The target was an archaemetzincin family Zn-dependent metalloprotease from Nitrospirota.

Target sequence: MLKKILIIPIGDIDQYILHSISQKLEKTFHDKLEIGKKIQLPQDSYDSDRKQYNSSIILQNIKPIKPTNVDLILGITDVDLFVPELNFVFGEADVSSGITIISLLRLKPEFYGETPDMKLFLERAEKEAIHELGHAYWLGHCTNPNCIMYFSNTIYDTDIKGSGFCRKCRRLLGYF

Starting minibinder sequence: MKKYFSYKGVKMSEKNAKIIDKLLKDPETEKIDTSYLFGQLNREDRKIYLEAAKEEGLKVLFP

Modelled complex:
């Protein structure tokens, strides 16, 4: 079934990055992509002790603004995200609502004290977007470290895994 | 605790029924583990779990 995916920038996100991710998602899922209007970070998602934003609260704030003609949402932000059980997350998906979010912050080589590298950054961002949308398609985490559904504890796990679904995950999707 | 294969009249393995019961018990404190458990279910049983979670007002959030 062809789905409509809306990308929502949360804060000021470079249009080149948005279009690169959109193109990759179209090739990966064969779905319709649209880049929507920017929204502001919900202030109630900020945790001052952590200096991070609670991704689950951001997802809750997006839910009431989801258009009825949109099947899935990918929020893209550049601030640091967390859930209470973890020190940080690269992204999160609300499986029931089909609303997802990724953060670009920890995907940048500069975050780790490395030289800027747009190609590496975009590859990481595309992988994380595919991973969260995989959850929206009812995929869980995969134990195969080369599958895009493998949980990344660090950025190195993201760099090692591929951008594609393993055979088991592709079969479970039923669209590929 | 009730098993979901009797709840919806859908035949499922005892293993998958136990997974669904565990996922419904306390999913918010073990999000990574719940995502791996969810991943062990076939597509039909994933649908049953998601419908049950919605009926209970439970959010299913995976990082």
């Amino acid at each position: 079934m062809l789905k409509k995916i809306l990308i929502i920038p949360i804060g000021d996100i470079d249009q080149y990055i948005l279009h690169s991710i959109s193109q990759k998602l179209e090739k990966t899922f064969h779905d319709k992509l649209e880049i929507g209007k920017k929204i502001q970070l919900p202030q109630d998602s900020y945790d001052s002790d952590r200096k991070q934003y609670n991704s689950s609260i951001i997802l809750q704030n997006i839910k009431p603004i989801k258009p009825t003609n949109v099947d899935l949402i990918l929020g893209i932000t550049d601030v640091d995200l967390f859930v209470p059980e973890l020190n940080f997350v690269f992204g999160e998906a609300d499986v029931s609502s089909g609303i997802t979010i990724i953060s670009l912050l920890r995907l940048k080589p500069e975050f780790y004290g490395e030289t800027p590298d747009m190609k590496l950054f975009l590859e990481r961002a595309e992988k994380e977007a595919i991973h969260e949308l995989g959850h929206a398609y009812w995929l869980g985490h995969c134990t195969n470290p080369n599958c895009i559904m493998y949980f990344s504890n660090t950025i190195y796990d993201t760099d090692i895994k591929g951008s594609g679904f393993c055979r088991k995950c592709r079969r479970l999707l039923g669209y590929f | 605790m009730k098993k979901y294969f009797s709840y919806k009249g859908v035949k499922m393995s005892e293993k998958n029924a136990k997974i669904i019961d565990k996922l419904l018990k306390d999913p918010e404190t073990e999000k990574i583990d719940t995502s791996y458990l969810f991943g062990q279910l076939n597509r039909e049983d994933r649908k049953i779990y998601l419908e049950a979670a919605k009926e209970e007002g439970l959010k299913v959030l995976f990082p």

All structures and effects on binding were computed by structure prediction, and none was measured.

## Candidate 1

Ser35Asn and Phe62Tyr were predicted to impair binding severely. In the starting design, binder Ser35, in helix 2, hydrogen-bonded to target His141. Phe62, in the binder's C-terminal loop, paired its backbone with target Ala93 and rested against target Val95 and His135. The mutant could not be placed reliably, so whether the larger amide or the added hydroxyl was responsible remained open.

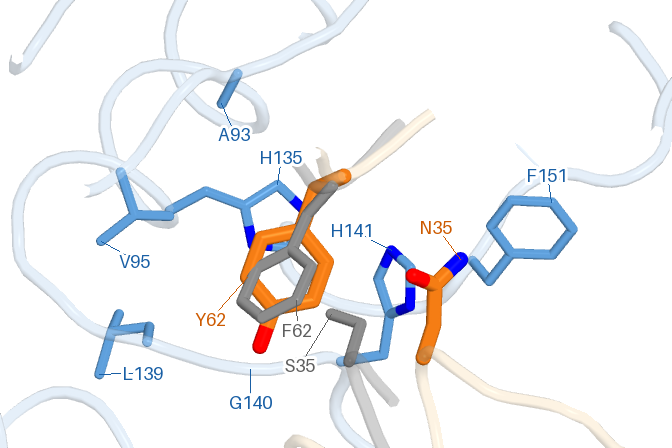
Phe62Tyr and Ser35Asn with target Ala93, Val95, His135 and His141, with old side chains in gray, new ones in orange and target residues in blue. These views use one predicted model apiece and draw its polar contacts as dashes; some don't hold up in repeat predictions, and the text doesn't count them.

## Candidate 2

With Phe38Arg and Phe62Trp, predicted affinity was far lower. Binder Phe38, in helix 2, had lain against target Trp138 and Leu139. No dependable complex emerged, but a charge on that hydrophobic patch and a bulkier ring beside target Val95 were both plausible causes.

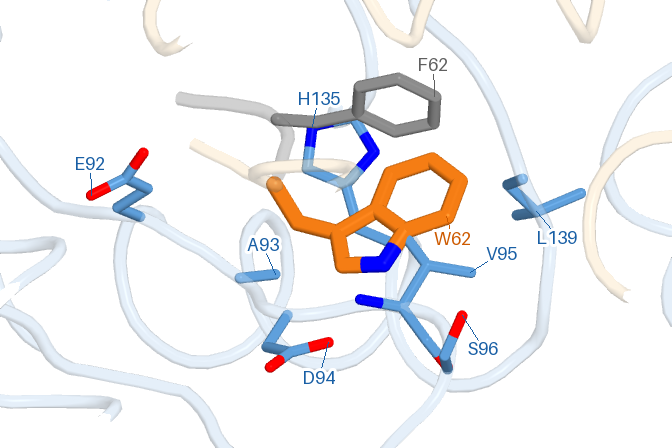
Phe62Trp, laid onto the earlier design's pose, with target Ala93, Val95, His135 and Leu139.

## Candidate 3

The pair Leu50Ala and Pro63Leu was expected to reduce affinity. Binder Leu50, in helix 3, had bridged target Val95 and Trp138, whereas alanine reached only Trp138. At the binder's C-terminus, Leu63 kept target Val89 and Phe151 and added Val83 and Glu92, but lost the backbone hydrogen bonds to His135 and His141. Either loss could have mattered, and the starting design remained the incumbent.

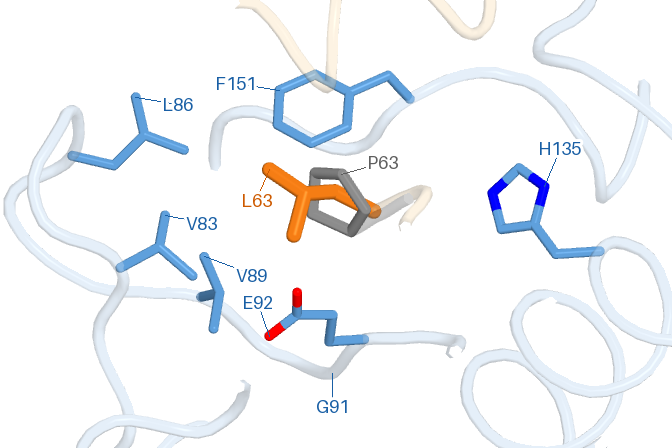
Pro63Leu with target Val83, Val89, Glu92, His135 and Phe151.

## Candidate 4

Leu61Arg with Phe62Asn was computed to be highly unfavorable. Binder Leu61 had lain across Glu92 and Asp94 on a target strand. Arginine might have suited those acids, but asparagine removed the aromatic ring next door. The binder's position became too uncertain to reveal any new contacts.

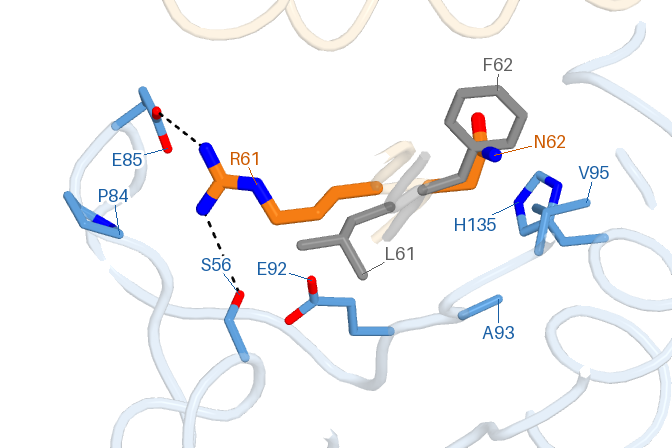
Phe62Asn and Leu61Arg with target Glu92, Ala93, Val95 and His135.

## Candidate 5

Lys31Arg and Leu58Ile were predicted to improve binding, and this candidate became the incumbent. Binder Lys31, in the loop before helix 2, had made a hydrogen bond to target Ser56 and a salt bridge to Glu92. Arginine kept both, touched target Val83, and engaged Glu85 through a salt bridge and a backbone hydrogen bond. Its broad guanidinium group seemed well suited to spanning two acids. Binder position 58 had no persistent target contact in either form, making Arg31 the likelier contributor.

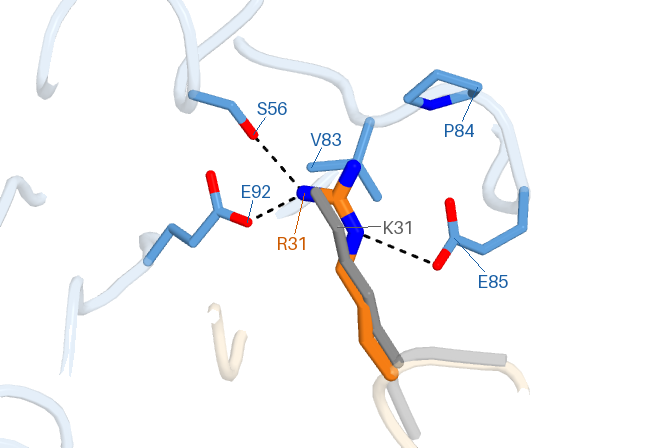
Lys31Arg with target Ser56, Val83, Glu85 and Glu92.

## Candidate 6

The candidate carrying Ser35Ala and Leu61Lys was predicted to bind worse than the incumbent. Binder Ala35 gave up the serine's hydrogen bonds to target His141, though it stayed against that residue and bonded to it backbone to backbone. Binder Lys61 lay along target Glu92 and Asp94 as leucine had, but formed no salt bridge, so its charge apparently went unrewarded.

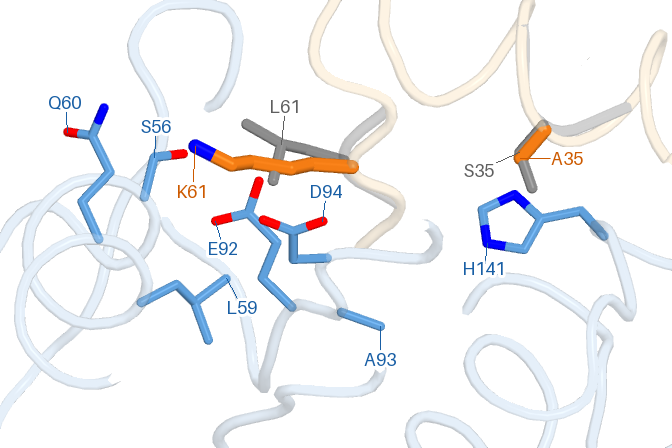
Leu61Lys and Ser35Ala with target Glu92, Asp94 and His141.

## Candidate 7

Predicted affinity was lower with Glu30Met and Arg31Leu. Binder Leu31 still touched target Val83 and Glu85, but both salt bridges and the hydrogen bond to Ser56 were gone. Binder Met30 left target Glu85 and only grazed Leu86. The result suggested that nonpolar contact could not replace a positive charge at this acidic patch.

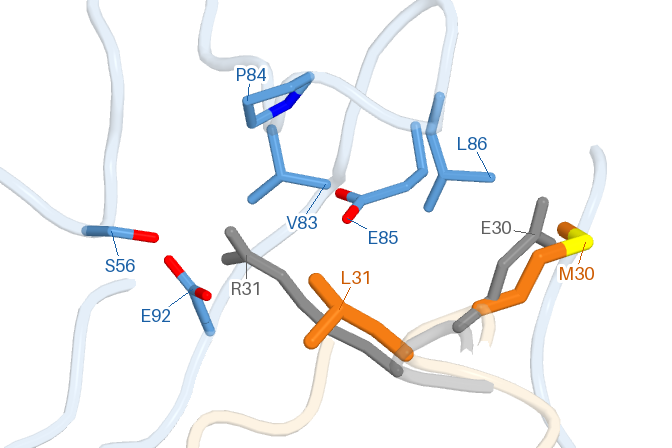
Arg31Leu and Glu30Met with target Ser56, Val83, Glu85, Leu86 and Glu92.

## Candidate 8

Ser35His and Leu61Arg were expected to reduce affinity sharply. The prediction settled on no clear binding mode. Binder position 35 had sat directly against target His141, where an imidazole may have been too large, although the arginine replacing binder Leu61 could also have contributed.

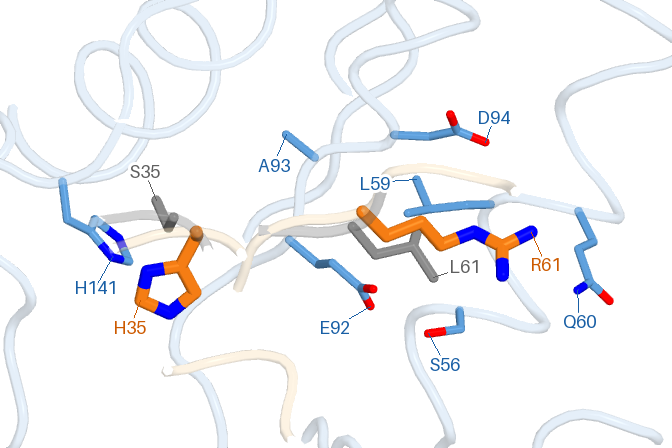
Leu61Arg and Ser35His with target Glu92, Asp94 and His141.

## Candidate 9

Leu61Phe combined with Phe62Ile was predicted to bind much worse. Binder Phe61 extended its reach to target Ser56, Leu59 and Gln60, while Ile62 retained the contacts with target Ala93, Val95 and His135. However, neighboring binder Pro63 lost its hydrogen bond to target His131 and its packing against His141. The reshaped loop may have seated the terminus less well, despite touching more of the target.

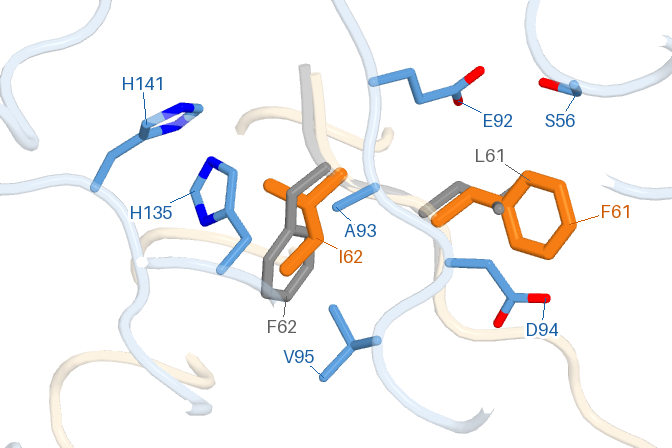
Phe62Ile and Leu61Phe with target Ser56, Glu92, Ala93, Asp94, Val95 and His135.

## Candidate 10

Together, Pro27Ala, Glu44Lys and Pro63Ile were computed to be favorable, and all three were carried forward. Binder positions 27, in helix 1, and 44, in helix 3, made no lasting target contact before or after. Binder Ile63 nestled against target Val89, Glu92 and Phe151 and kept the backbone hydrogen bond to His131, but lost those to His135 and His141. Elsewhere, the backbone of binder Ile32 gained a bond to target His141, while that of Arg31 lost its bond to Glu85.

These contacts did not readily explain the gain. Leu63 had made similar ones in candidate 3, which hinted that Leu50Ala had been the costly mutation there.

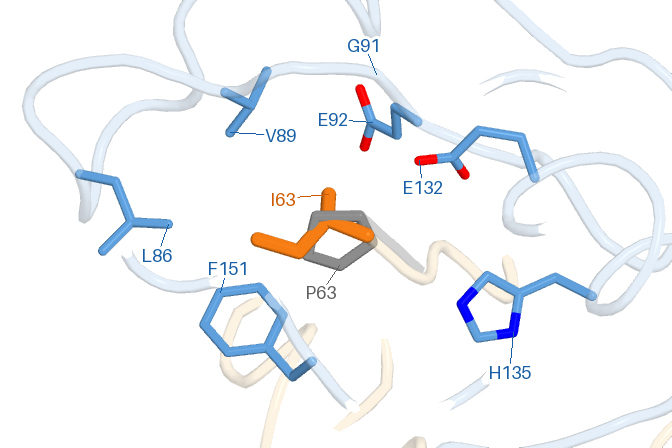
Pro63Ile with target Leu86, Val89, Glu92, His135 and Phe151.

## Candidate 11

Phe38Leu, Arg46Gly and Leu61Ala gave a far lower predicted affinity. They removed the binder's ring beside target Trp138 and Leu139, the helix 3 side chain that hydrogen-bonded to the backbone of target Trp138, and most of the side chain lying over target Glu92 and Asp94. Glycine may also have loosened the helix. Without a trustworthy complex, these effects could not be separated.

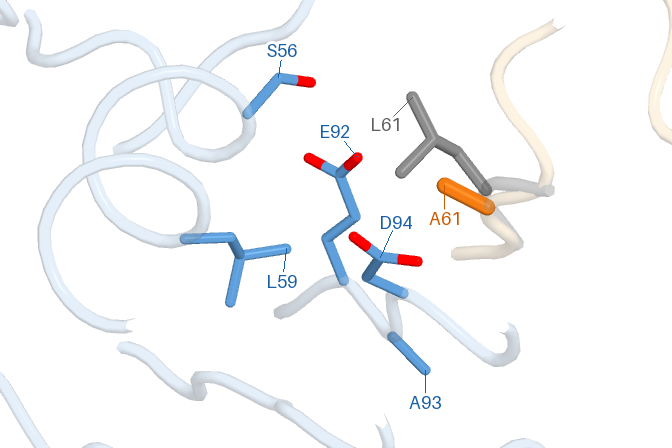
Leu61Ala with target Glu92, Ala93 and Asp94.

## Candidate 12

Ser35Ala with Arg43Met was expected to enhance affinity, making this the new incumbent. Binder Arg43, in helix 3, had by then touched only target Tyr175. Methionine settled among target Trp138, Leu172, Tyr175 and Phe176, a largely aromatic cluster suited to a flexible, nonpolar side chain. Binder Ala35 kept the backbone pairing with target His141 without the hydroxyl's bonds. Since Ser35Ala had also appeared in candidate 6, with the opposite outcome, Met43 was the more probable source of the gain.

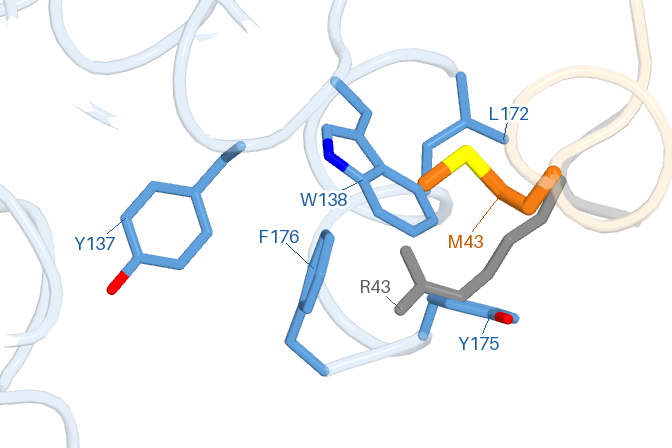
Arg43Met with target Trp138, Leu172, Tyr175 and Phe176.

## Candidate 13

Ile32Gly and Val60Thr were predicted to impair binding greatly. Binder Ile32, in helix 2, had covered target Leu86 and Phe151, whereas glycine merely brushed His141. In the binder's C-terminal loop, Thr60 kept the backbone pairing with target Val95 and added hydrogen bonds to Ser96, but lost valine's packing against Val95. The new polar bonds apparently could not offset the hydrophobic losses.

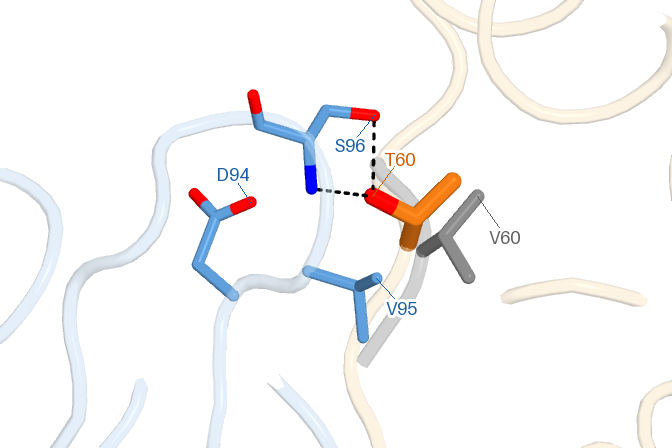
Val60Thr with target Asp94, Val95 and Ser96.

## Candidate 14

Arg31Gly and Asp33Lys were computed to be strongly unfavorable. Binder Gly31 lost all of the arginine's interactions with target Ser56, Val83, Glu85 and Glu92, leaving only a faint contact with His141. Binder position 33 did not steadily engage the target in either form. As in candidate 7, losing the arginine was the likeliest explanation.

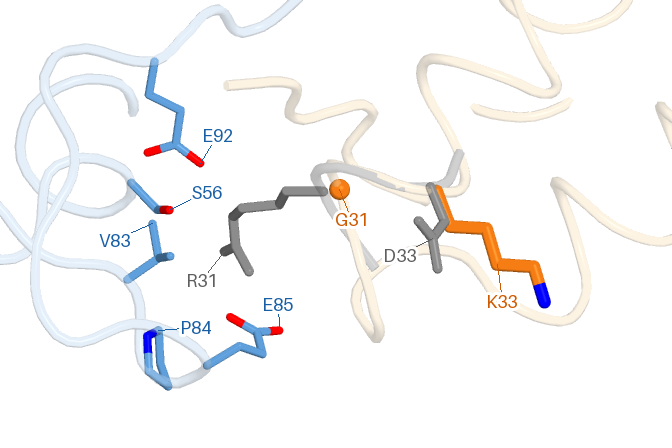
Arg31Gly and Asp33Lys with target Ser56, Val83, Glu85 and Glu92.

## Candidate 15

Predicted affinity was essentially unchanged by Ile32Val and Lys47Tyr, and the incumbent was kept. Binder Val32 still met target Phe151 and His141 but no longer reached Leu86, which binder Ile63 now touched, perhaps in compensation. Tyr47, in the binder's helix 3, leaned on target Trp138 just as lysine had.

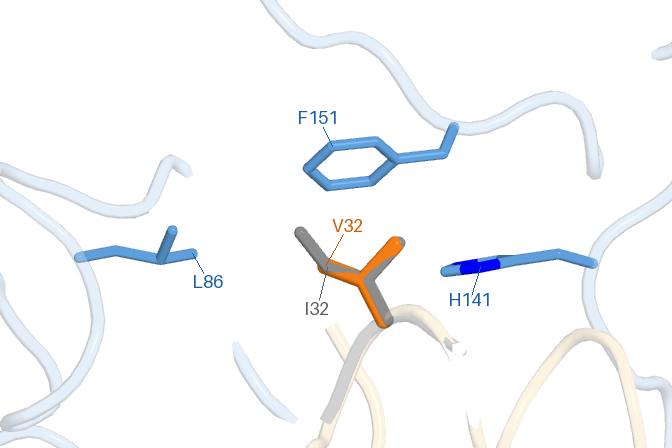
Ile32Val with target Leu86, His141 and Phe151.

## Candidate 16

The combination of Ala35Ser and Gly39Gln was predicted to bind about as well as the incumbent and was not adopted. Binder Ser35 restored the hydroxyl's bonds to target His141. Where binder Gly39 had hardly met target Gly140, glutamine hydrogen-bonded to its backbone and also touched His141. Binder Ile32, meanwhile, lost its bond to target His141. The added polar contacts may have done little more than replace bonds to water.

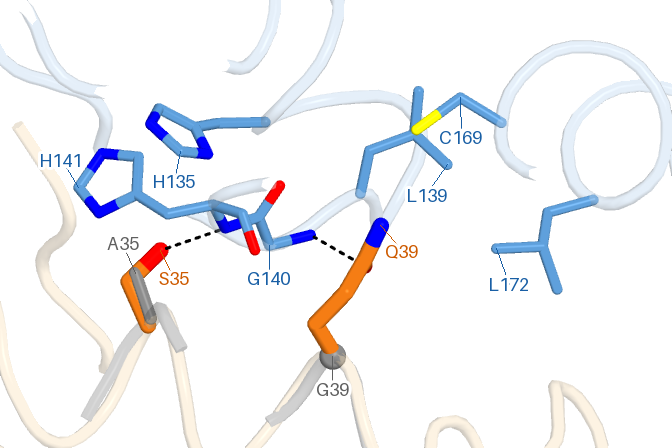
Ala35Ser and Gly39Gln with target Gly140 and His141.

## Candidate 17

Leu50Tyr, Lys59Asn and Leu61Arg were expected to reduce affinity. Binder Tyr50 kept target Trp138 but exchanged Val95 for contact with Ser96, including a hydrogen bond to its backbone. Binder Asn59 lost the lysine's contact with target Gln60. Binder Arg61 formed a salt bridge to target Asp94, while Arg31 lost its packing against target Glu85. As in candidate 13, new polar bonds did not appear to make up for lost packing, including that against target Val95.

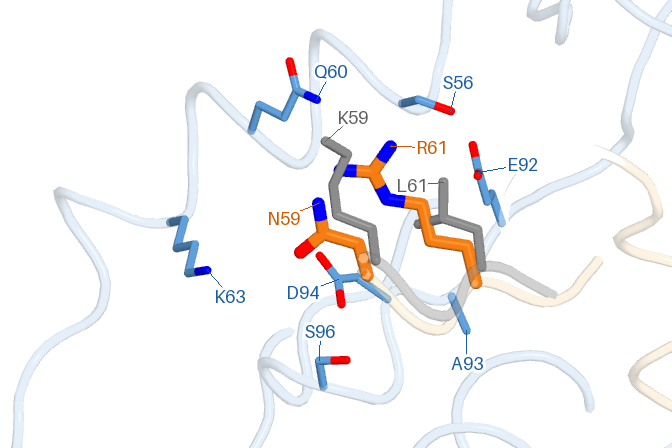
Leu61Arg and Lys59Asn with target Ser56, Gln60, Glu92 and Asp94.

## What the predictions favored

Candidate 12 was the best design overall, with a confidently modelled interface and a far higher predicted affinity than the start. It carried Pro27Ala, Lys31Arg, Ser35Ala, Arg43Met, Glu44Lys, Leu58Ile and Pro63Ile.

Final sequence: MKKYFSYKGVKMSEKNAKIIDKLLKDAETERIDTAYLFGQLNMKDRKIYLEAAKEEGIKVLFI

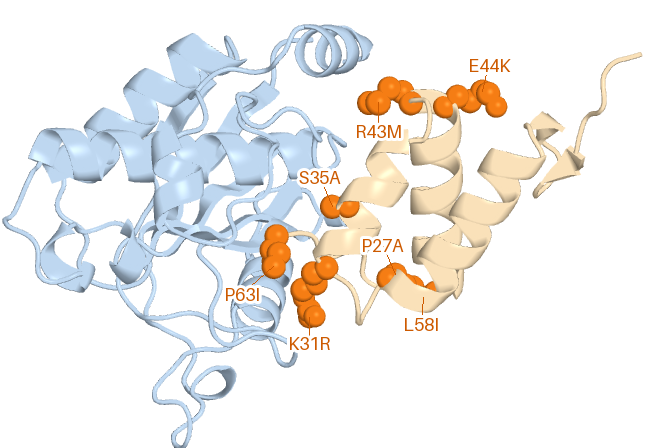
The final complex, with the target in pale blue, the binder in pale orange and side chains that differ from the start as orange spheres.

Mutations were always tested in combination, so the preferences at single positions were inferences. The predictions favored arginine at binder position 31, bridging target Glu85 and Glu92, and mostly nonpolar side chains at the other main contacts. These included isoleucine or valine at binder position 32 against target Phe151, and Phe38, Met43 and Leu50 around target Trp138, with binder Arg46 bonding to that tryptophan's backbone. Binder position 35 suited a small residue, alanine or serine, against target His141.

In the binder's C-terminal loop, the predictions favored Val60 and Phe62 pairing their backbones with target Val95 and Ala93, leucine between them, and isoleucine at position 63 against target Val89 and Phe151. They disfavored designs that replaced binder Phe38, Leu61 or Phe62, enlarged position 35 beyond serine, removed the charge at 31, or cut position 32 back to glycine. Trading hydrophobic contact with target Val95 for extra hydrogen bonds was likewise predicted to be unfavorable.